# A helical minibinder for an Arabidopsis TIR domain

The site on the TIR domain of this Arabidopsis thaliana TIR domain-containing protein poses a mixed chemical problem. Aliphatic and aromatic side chains lie among lysines, arginines and acids, so a binder has to cover a greasy surface while accommodating the charges around it.

Target sequence: LSDQVFINFRGDELREIFVNHLELQLRNAGINVFIDTKEQKGRRLQYLFTRIKKSKIALAIFSKRYCESKWCLDELVTMNEQMKEKKLVVIPIFYNVRSDDVKRAANPDGEGNLDGEFSLPFKQLKQNHAGEPERVEGWERALRSVTKRIGFSRSNSKYKHDTDFVLDIVKEVKKQL

Starting binder, 66 residues: QPLDDSELWRAFQEFIRSVFRRRRAAEAALASLSEESYDESMEALERLEDRAFQRFLRRDVAPDDQ

Backbone model:
């Protein structure tokens, strides 16, 4: 069975409280899912290579811990390139971060209030990688492109519970397949 | 021989771009084939891509990271 969806996210807590539930409901809907194992560097590259080749949809879950390591952002750069080639549909999901904070973080002229749950850690990550300007610029471009897509925000008042949110995402994934 | 983290990521991105550029060219060039011949050609291409990726891993990634 070919995998149809890959999930880009960070954090063991997010995996337990949200991503496992999302994976279950996608699988219950007959949708195969890739989820990152976070193993050795070569295996992570192999998983990314396989996921990009076999997936039709990628879910990018932006959260407070997304920027803790550069690997999620590196994956997002690859996802963005395939989205621009129209080989991958990328759906942004904002889980306990504001979409406008993620958008501001991605703006190279974003000198506004960069003390948000996402934008502050991203600023710190960029500072830690100032010696790699092309890589950092790639992260910024990927964030700008992906956050322009129509997506899902957990903070939308129509979602009383994570279940409502998960099922709405699954509905959109089914539609895009 | 193994690349450092920054060099490895750049090399991986270039590898991925090359793979998908070749896929696009193959899809276009083979569009007029029968469905069976098209599928056979694309499966062969996938095997070549997978072997090329294994070579990339052995060449550019430290053995401890494989």
């Amino acid at each position: 069975l070919s995998d149809q969806v890959f999930i880009n996210f960070r954090g063991d807590e997010l995996r337990e409280i949200f991503v496992n539930h999302l994976e279950l409901q996608l699988r219950n809907a007959g949708i195969n899912v890739f989820i990152d194992t976070k193993e050795q560097k070569g295996r992570r590259l192999q998983y990314l290579f396989t996921r990009i080749k076999k997936s039709k949809i990628a879910l990018a879950i932006f959260s407070k811990r997304y920027c803790e390591s550069k690997w999620c952002l590196d994956e997002l750069v690859t996802m963005n390139e395939q989205m621009k080639e129209k080989k991958l549909v990328v759906i942004p999901i904002f889980y306990n971060v504001r979409s406008d904070d993620v958008k501001r973080a991605a703006n190279p002229d974003g000198e506004g209030n960069l003390d948000g749950e996402f934008s502050l850690p991203f600023k710190q990550l960029k500072q830690n990688h100032a010696g790699e300007p092309e890589r950092v610029e790639g992260w910024e471009r990927a964030l700008r492109s992906v956050t322009k897509r129509i997506g899902f925000s957990r903070s939308n008042s129509k979602y009383k519970h994570d279940t409502d949110f998960v099922l709405d995402i699954v509905k959109e994934v089914k539609k895009q397949l | 021989q193994p690349l450092d983290d920054s060099e490895l990521w750049r090399a991986f991105q270039e590898f991925i771009r090359s793979v998908f550029r070749r896929r696009r060219a193959a899809e276009a060039a083979l569009a007029s084939l029968s469905e069976e011949s098209y599928d056979e050609s694309m499966e062969a291409l996938e095997r070549l891509e997978d072997r090329a990726f294994q070579r990339f891993l052995r060449r550019d990634v430290a053995p401890d990271d494989q």

All structures and outcomes here come from a structure prediction model, and none has been tested experimentally. Each step mutates the template, meaning the best design so far. Target residues are labelled as such, and all others belong to the binder.

## The first helix and its neighbours

Step 1 makes S6->D and Q13->Y. S6 hydrogen-bonds to target E132, while Q13 only grazes target V77 and E81. The variant is predicted to bind about as well as the template, which stays. D6 pairs with target K70 and R135, and Y13 hydrogen-bonds to target E75. However, D6 also sits near the acidic target E132, and D5 loses its salt bridge to target R135, so gains and losses may cancel.

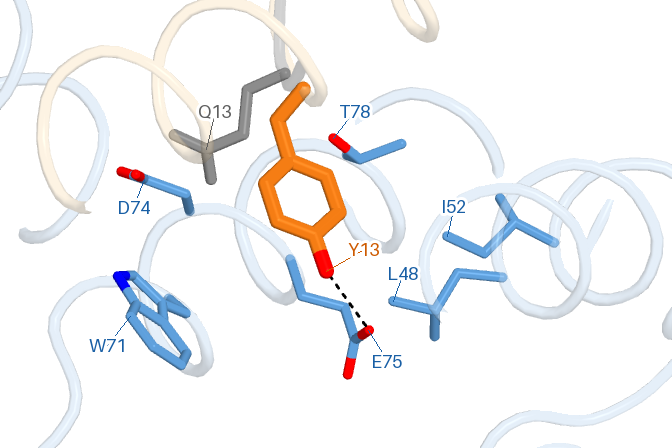
Q13->Y near target W71, D74 and E75, with the old binder laid onto the new pose (old side chain gray, new orange, target residues blue). Only one of the repeated predictions is pictured each time, with dashes for its possible hydrogen bonds; the text counts only contacts that most of the models share.

Step 2 combines Q13->R, E46->D on the second helix and D64->E in the tail. Q13 skims target V77 and E81, E46 skims target K53 and K54, and D64 makes a backbone hydrogen bond with target Q40. The set is likely an improvement and becomes the template. R13 lies against target V77, T78 and E81, D46 forms a salt bridge with target K53, and E64 hardly reaches target Q40. A long cation beside an acid plausibly helps, though the new bridge may contribute too.

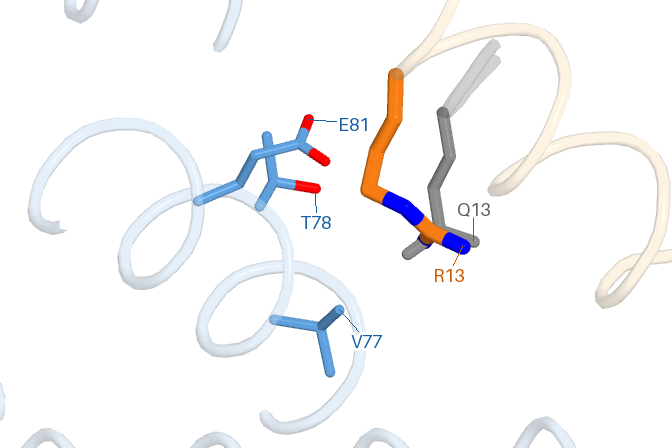
Q13->R with target V77, T78 and E81.

## The second helix and the charged rim

Step 3 makes L57->V, where the leucine rests on target G42. Predicted affinity is essentially unaltered, and the template is kept. Valine reaches the same glycine, suggesting that a shorter side chain suffices.

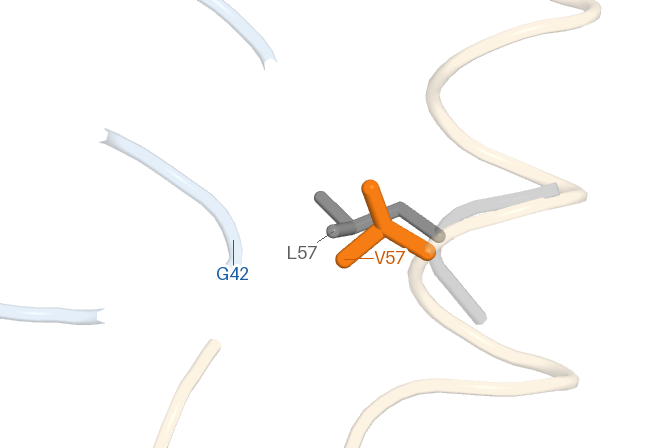
L57->V beside target G42.

Step 4 joins L57->V to D5->E and E49->L. L57 touches target G42, D5 pairs with target K41 and R135, and E49 pairs with target K53. The model has this variant binding worse, so it is dropped. E5 keeps both bridges and adds packing against target W71, but approaches the acidic target D74. L49 gives up its bridge for a faint contact with target F49. That lost charge pair is a plausible cost, although it is not isolated.

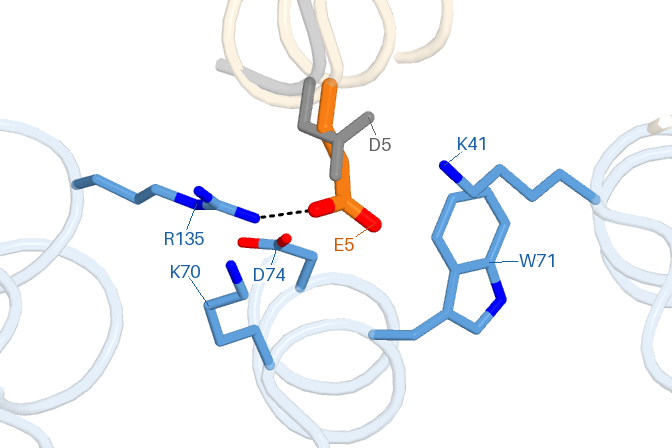
D5->E among target K41, K70, W71, D74 and R135.

Step 5 tries S37->E and Q54->E. S37 has no lasting target contact, and Q54 hydrogen-bonds to target Q46. The pair is likely a wash and is not retained. E37 stays clear of the target and E54 preserves the hydrogen bond, which an amide or a carboxylate can apparently supply.

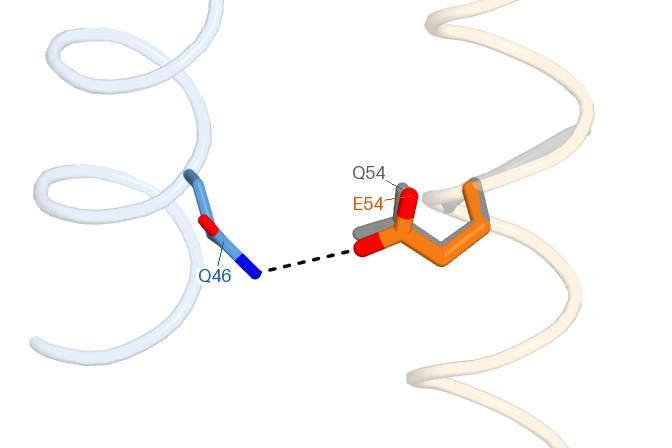
Q54->E beside target Q46.

## The hydrophobic patch and its borders

Step 6 makes S18->D, E49->L and F53->A. S18 has no regular partner, E49 bridges to target K53, and F53 covers target L45, Q46 and F49. Predicted affinity is severely compromised, and the template stands. The binder cannot be placed reliably, so there are no new contacts to read. Removing a large hydrophobic group and a salt bridge together may be too much, and aspartate could also weaken the first helix.

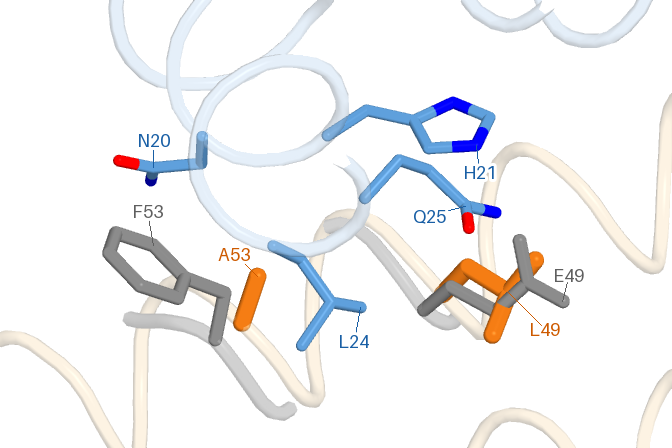
F53->A and E49->L, with the old binder laid onto the new pose and target N20, H21, L24 and Q25 drawn.

Step 7 makes F56->R, replacing a ring that just brushes target L45. Binding is expected to stay about the same, and the mutation is set aside. R56 finds no stable partner, consistent with a peripheral position. Elsewhere D5 gains a bridge to target K70, while W9 loses packing against target L45, L48 and W71. The contacts do not clearly explain why that loss costs so little.

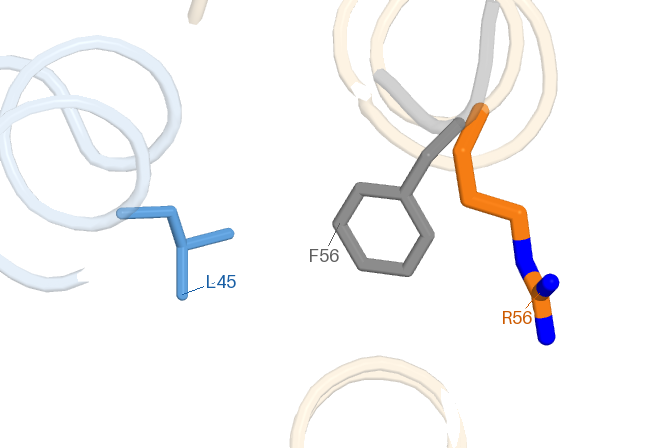
F56->R near target L45.

Step 8 pairs F20->M with F53->A. F20 lies against target I52, K53 and K87, and F53 against target L45, Q46 and F49. This is likely a setback, so neither is carried forward. M20 no longer reaches target I52, and A53 retains only target F49. Thinner coverage of the hydrophobic patch is a reasonable explanation.

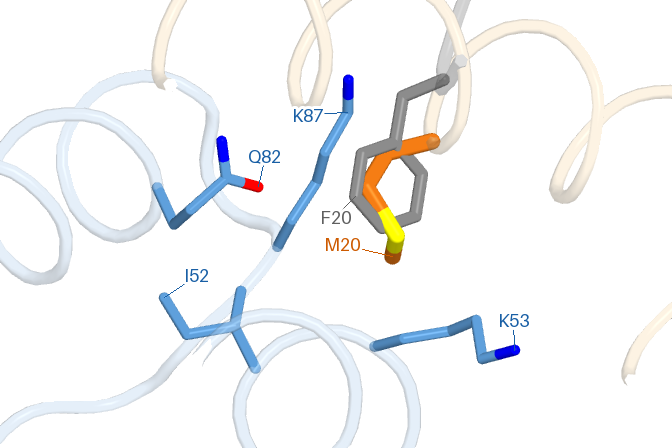
F20->M with target I52, K53, Q82 and K87.

Step 9 makes D5->E and F53->I. D5 bridges to target K41 and R135, and F53 spans target L45, Q46 and F49. Computed affinity is slightly improved, and both mutations enter the template. E5 adds a bridge to target K70 and packing against target W71 and R135, perhaps through its extra reach. I53 holds only target F49, but L57 now meets target L45, which may offset the missing ring.

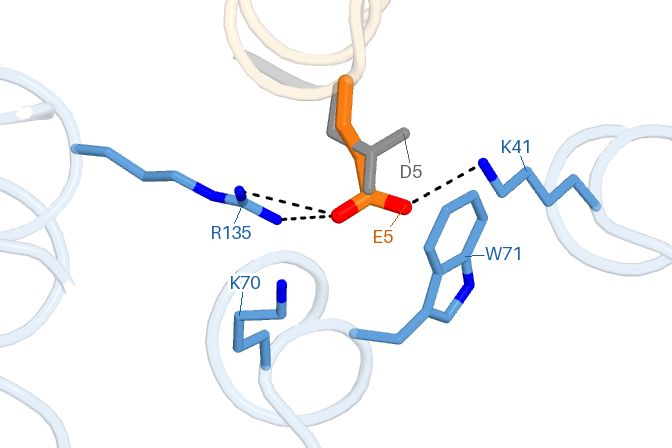
D5->E with target K41, K70, W71 and R135.

## The first helix's inner face and the tail

Step 10 tries W9->F and R23->T. W9 nestles among target L45, L48, W71, D74 and E75 and hydrogen-bonds to that aspartate. R23 sits near the like-charged target K53. The variant is predicted to bind far worse and is discarded, with no trustworthy pose emerging. Phenylalanine lacks the indole's size and NH donor, which makes it the natural suspect, but threonine may also disturb the helix.

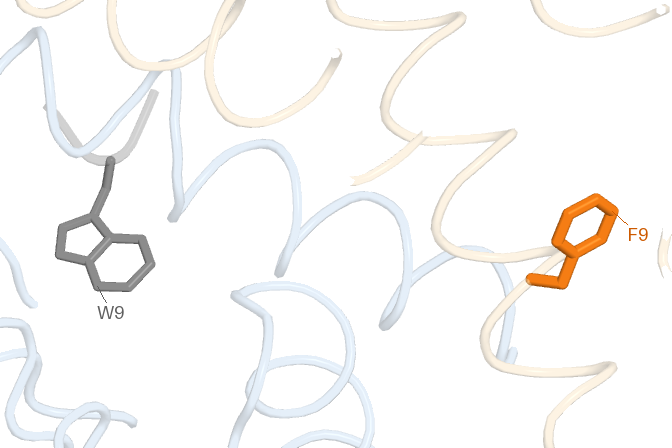
W9->F, with the old binder laid onto the new pose and no target residue close enough to draw.

Step 11 makes R13->D, V61->F and D65->W. R13 lies along target V77 and T78 and bridges to target E81. V61 grazes target G42 and L45, and the backbone of D65 hydrogen-bonds to that of target K41 and G42. The trio is likely a major setback and is rejected. The model settles on no clear binding mode. An acid facing target E81 should be repelled, and two bulky rings could dislodge the tail.

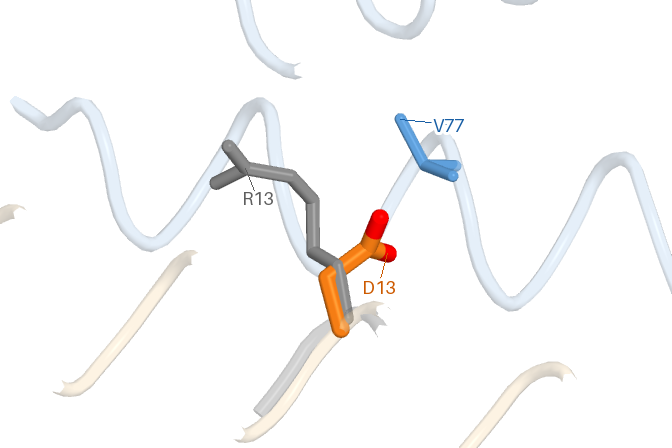
R13->D near target V77, with the old binder laid onto the new pose.

Step 12 makes R13->Q, R47->A and D65->E. R13 contacts target V77, T78 and E81, R47 has no consistent partner, and D65 holds target K41 and G42. Modelled affinity is compromised, so the template is unchanged. Q13 scarcely reaches target V77. E65 gains a bridge to target K41 as E5 loses its own, and W9 loses its hydrogen bond. Together with steps 2 and 11, this suggests a preference for arginine at position 13.

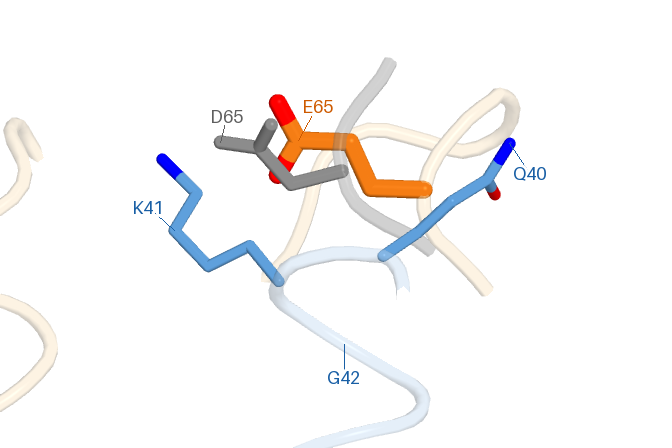
D65->E beside target Q40, K41 and G42.

## The flanks of the helical pair

Step 13 combines F20->M, Q54->E and L57->V. F20 touches target I52, K53 and Q82, Q54 hydrogen-bonds to target Q46, and L57 rests on target G42 and L45. The variant is predicted to bind slightly better and becomes the template. M20 keeps only target K53, E54 loses its hydrogen bond, and V57 meets target G42 and Q46. These contacts do little to explain the gain, though a new bridge from D46 to target K54 may help.

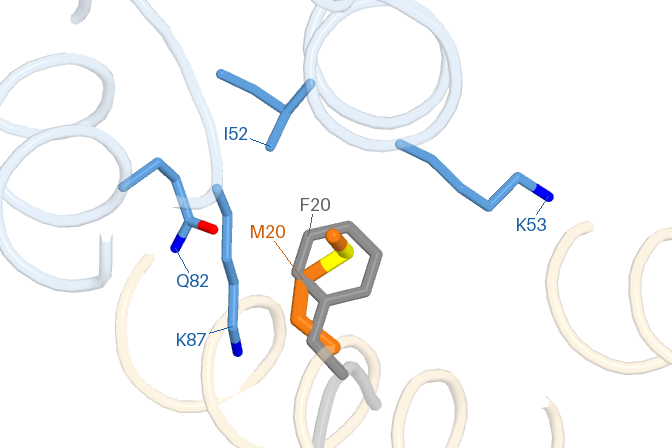
F20->M with target I52, K53, Q82 and K87.

Step 14 makes S18->P and I53->A. S18 makes no lasting contact, while I53 leans on target Q46 and F49. The pair is likely a large setback and is not kept. The binder's placement becomes uncertain. Proline probably disrupts the first helix, and alanine removes hydrophobic bulk from the second.

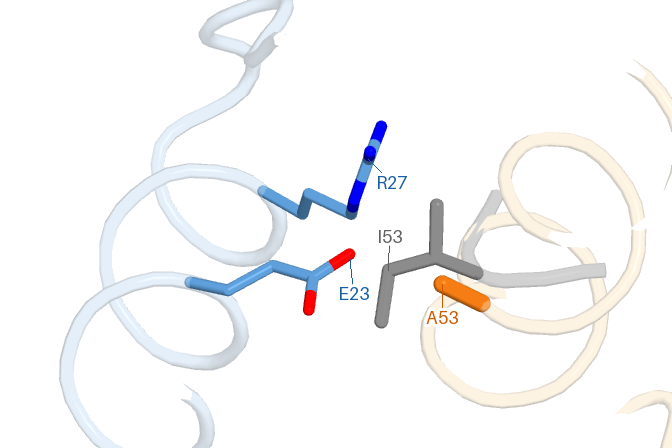
I53->A, with the old binder laid onto the new pose and target E23 and R27 drawn.

Step 15 makes R24->Y, where the arginine only skims target K87. Predicted affinity is slightly improved, and the mutation is kept. Y24 packs against target K87, probably because a neutral ring can lie along the lysine's chain without charge repulsion.

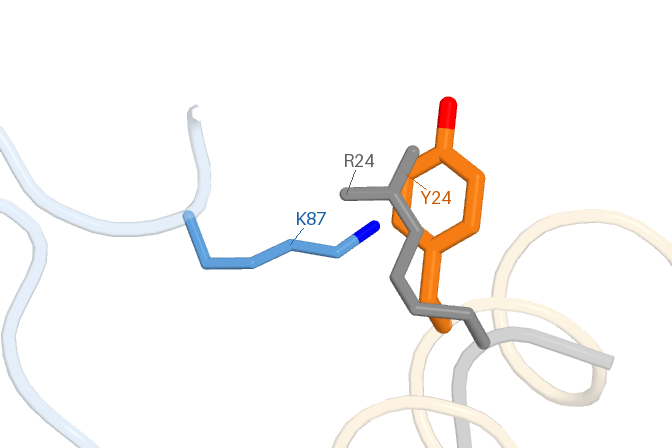
R24->Y beside target K87.

## The whole interface

The best design comes from step 15 and is predicted to bind far better than the start. It carries D5->E, Q13->R, F20->M, R24->Y, E46->D, F53->I, Q54->E, L57->V and D64->E.

Final sequence: QPLDESELWRAFREFIRSVMRRRYAAEAALASLSEESYDESMEALDRLEDRAIERFVRRDVAPEDQ

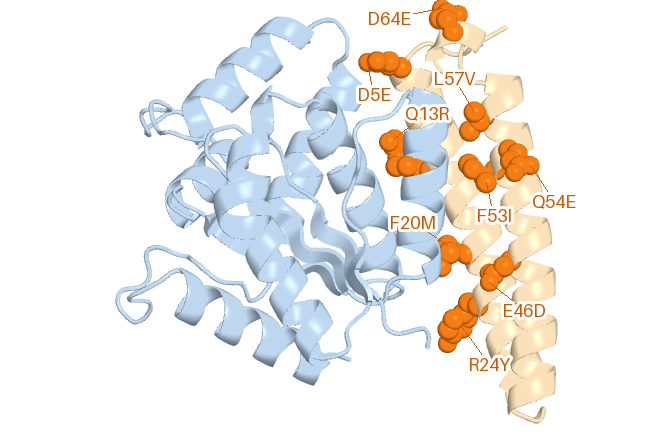
The final complex, with the target pale blue, the binder pale orange and side chains that differ from the start as orange spheres.

The predictions favor a hydrophobic centre, with L8, F12, F15, I16 and V19 covering the patch around target L45 and F49. Tryptophan at position 9 adds packing and a hydrogen bond to target D74, and position 53 suits a substantial hydrophobe such as isoleucine or phenylalanine.

Around that centre they favor complementary charge. An acid at position 5 faces target K41, K70 and R135, arginines at 13 and 17 face target E81, and acids at 46, 49 and 50 face target K53. Tyrosine at 24 gives a small predicted gain, and the tail's backbone pairs with target K41 and G42. Positions 54, 56 and 57 appear more tolerant.

The predictions argue against alanine at 53, leucine at 49, phenylalanine at 9, an acid at 13, bulky rings in the tail and poor helix formers at 18. Each of these warnings comes from combined mutations, so the individual costs remain inferences.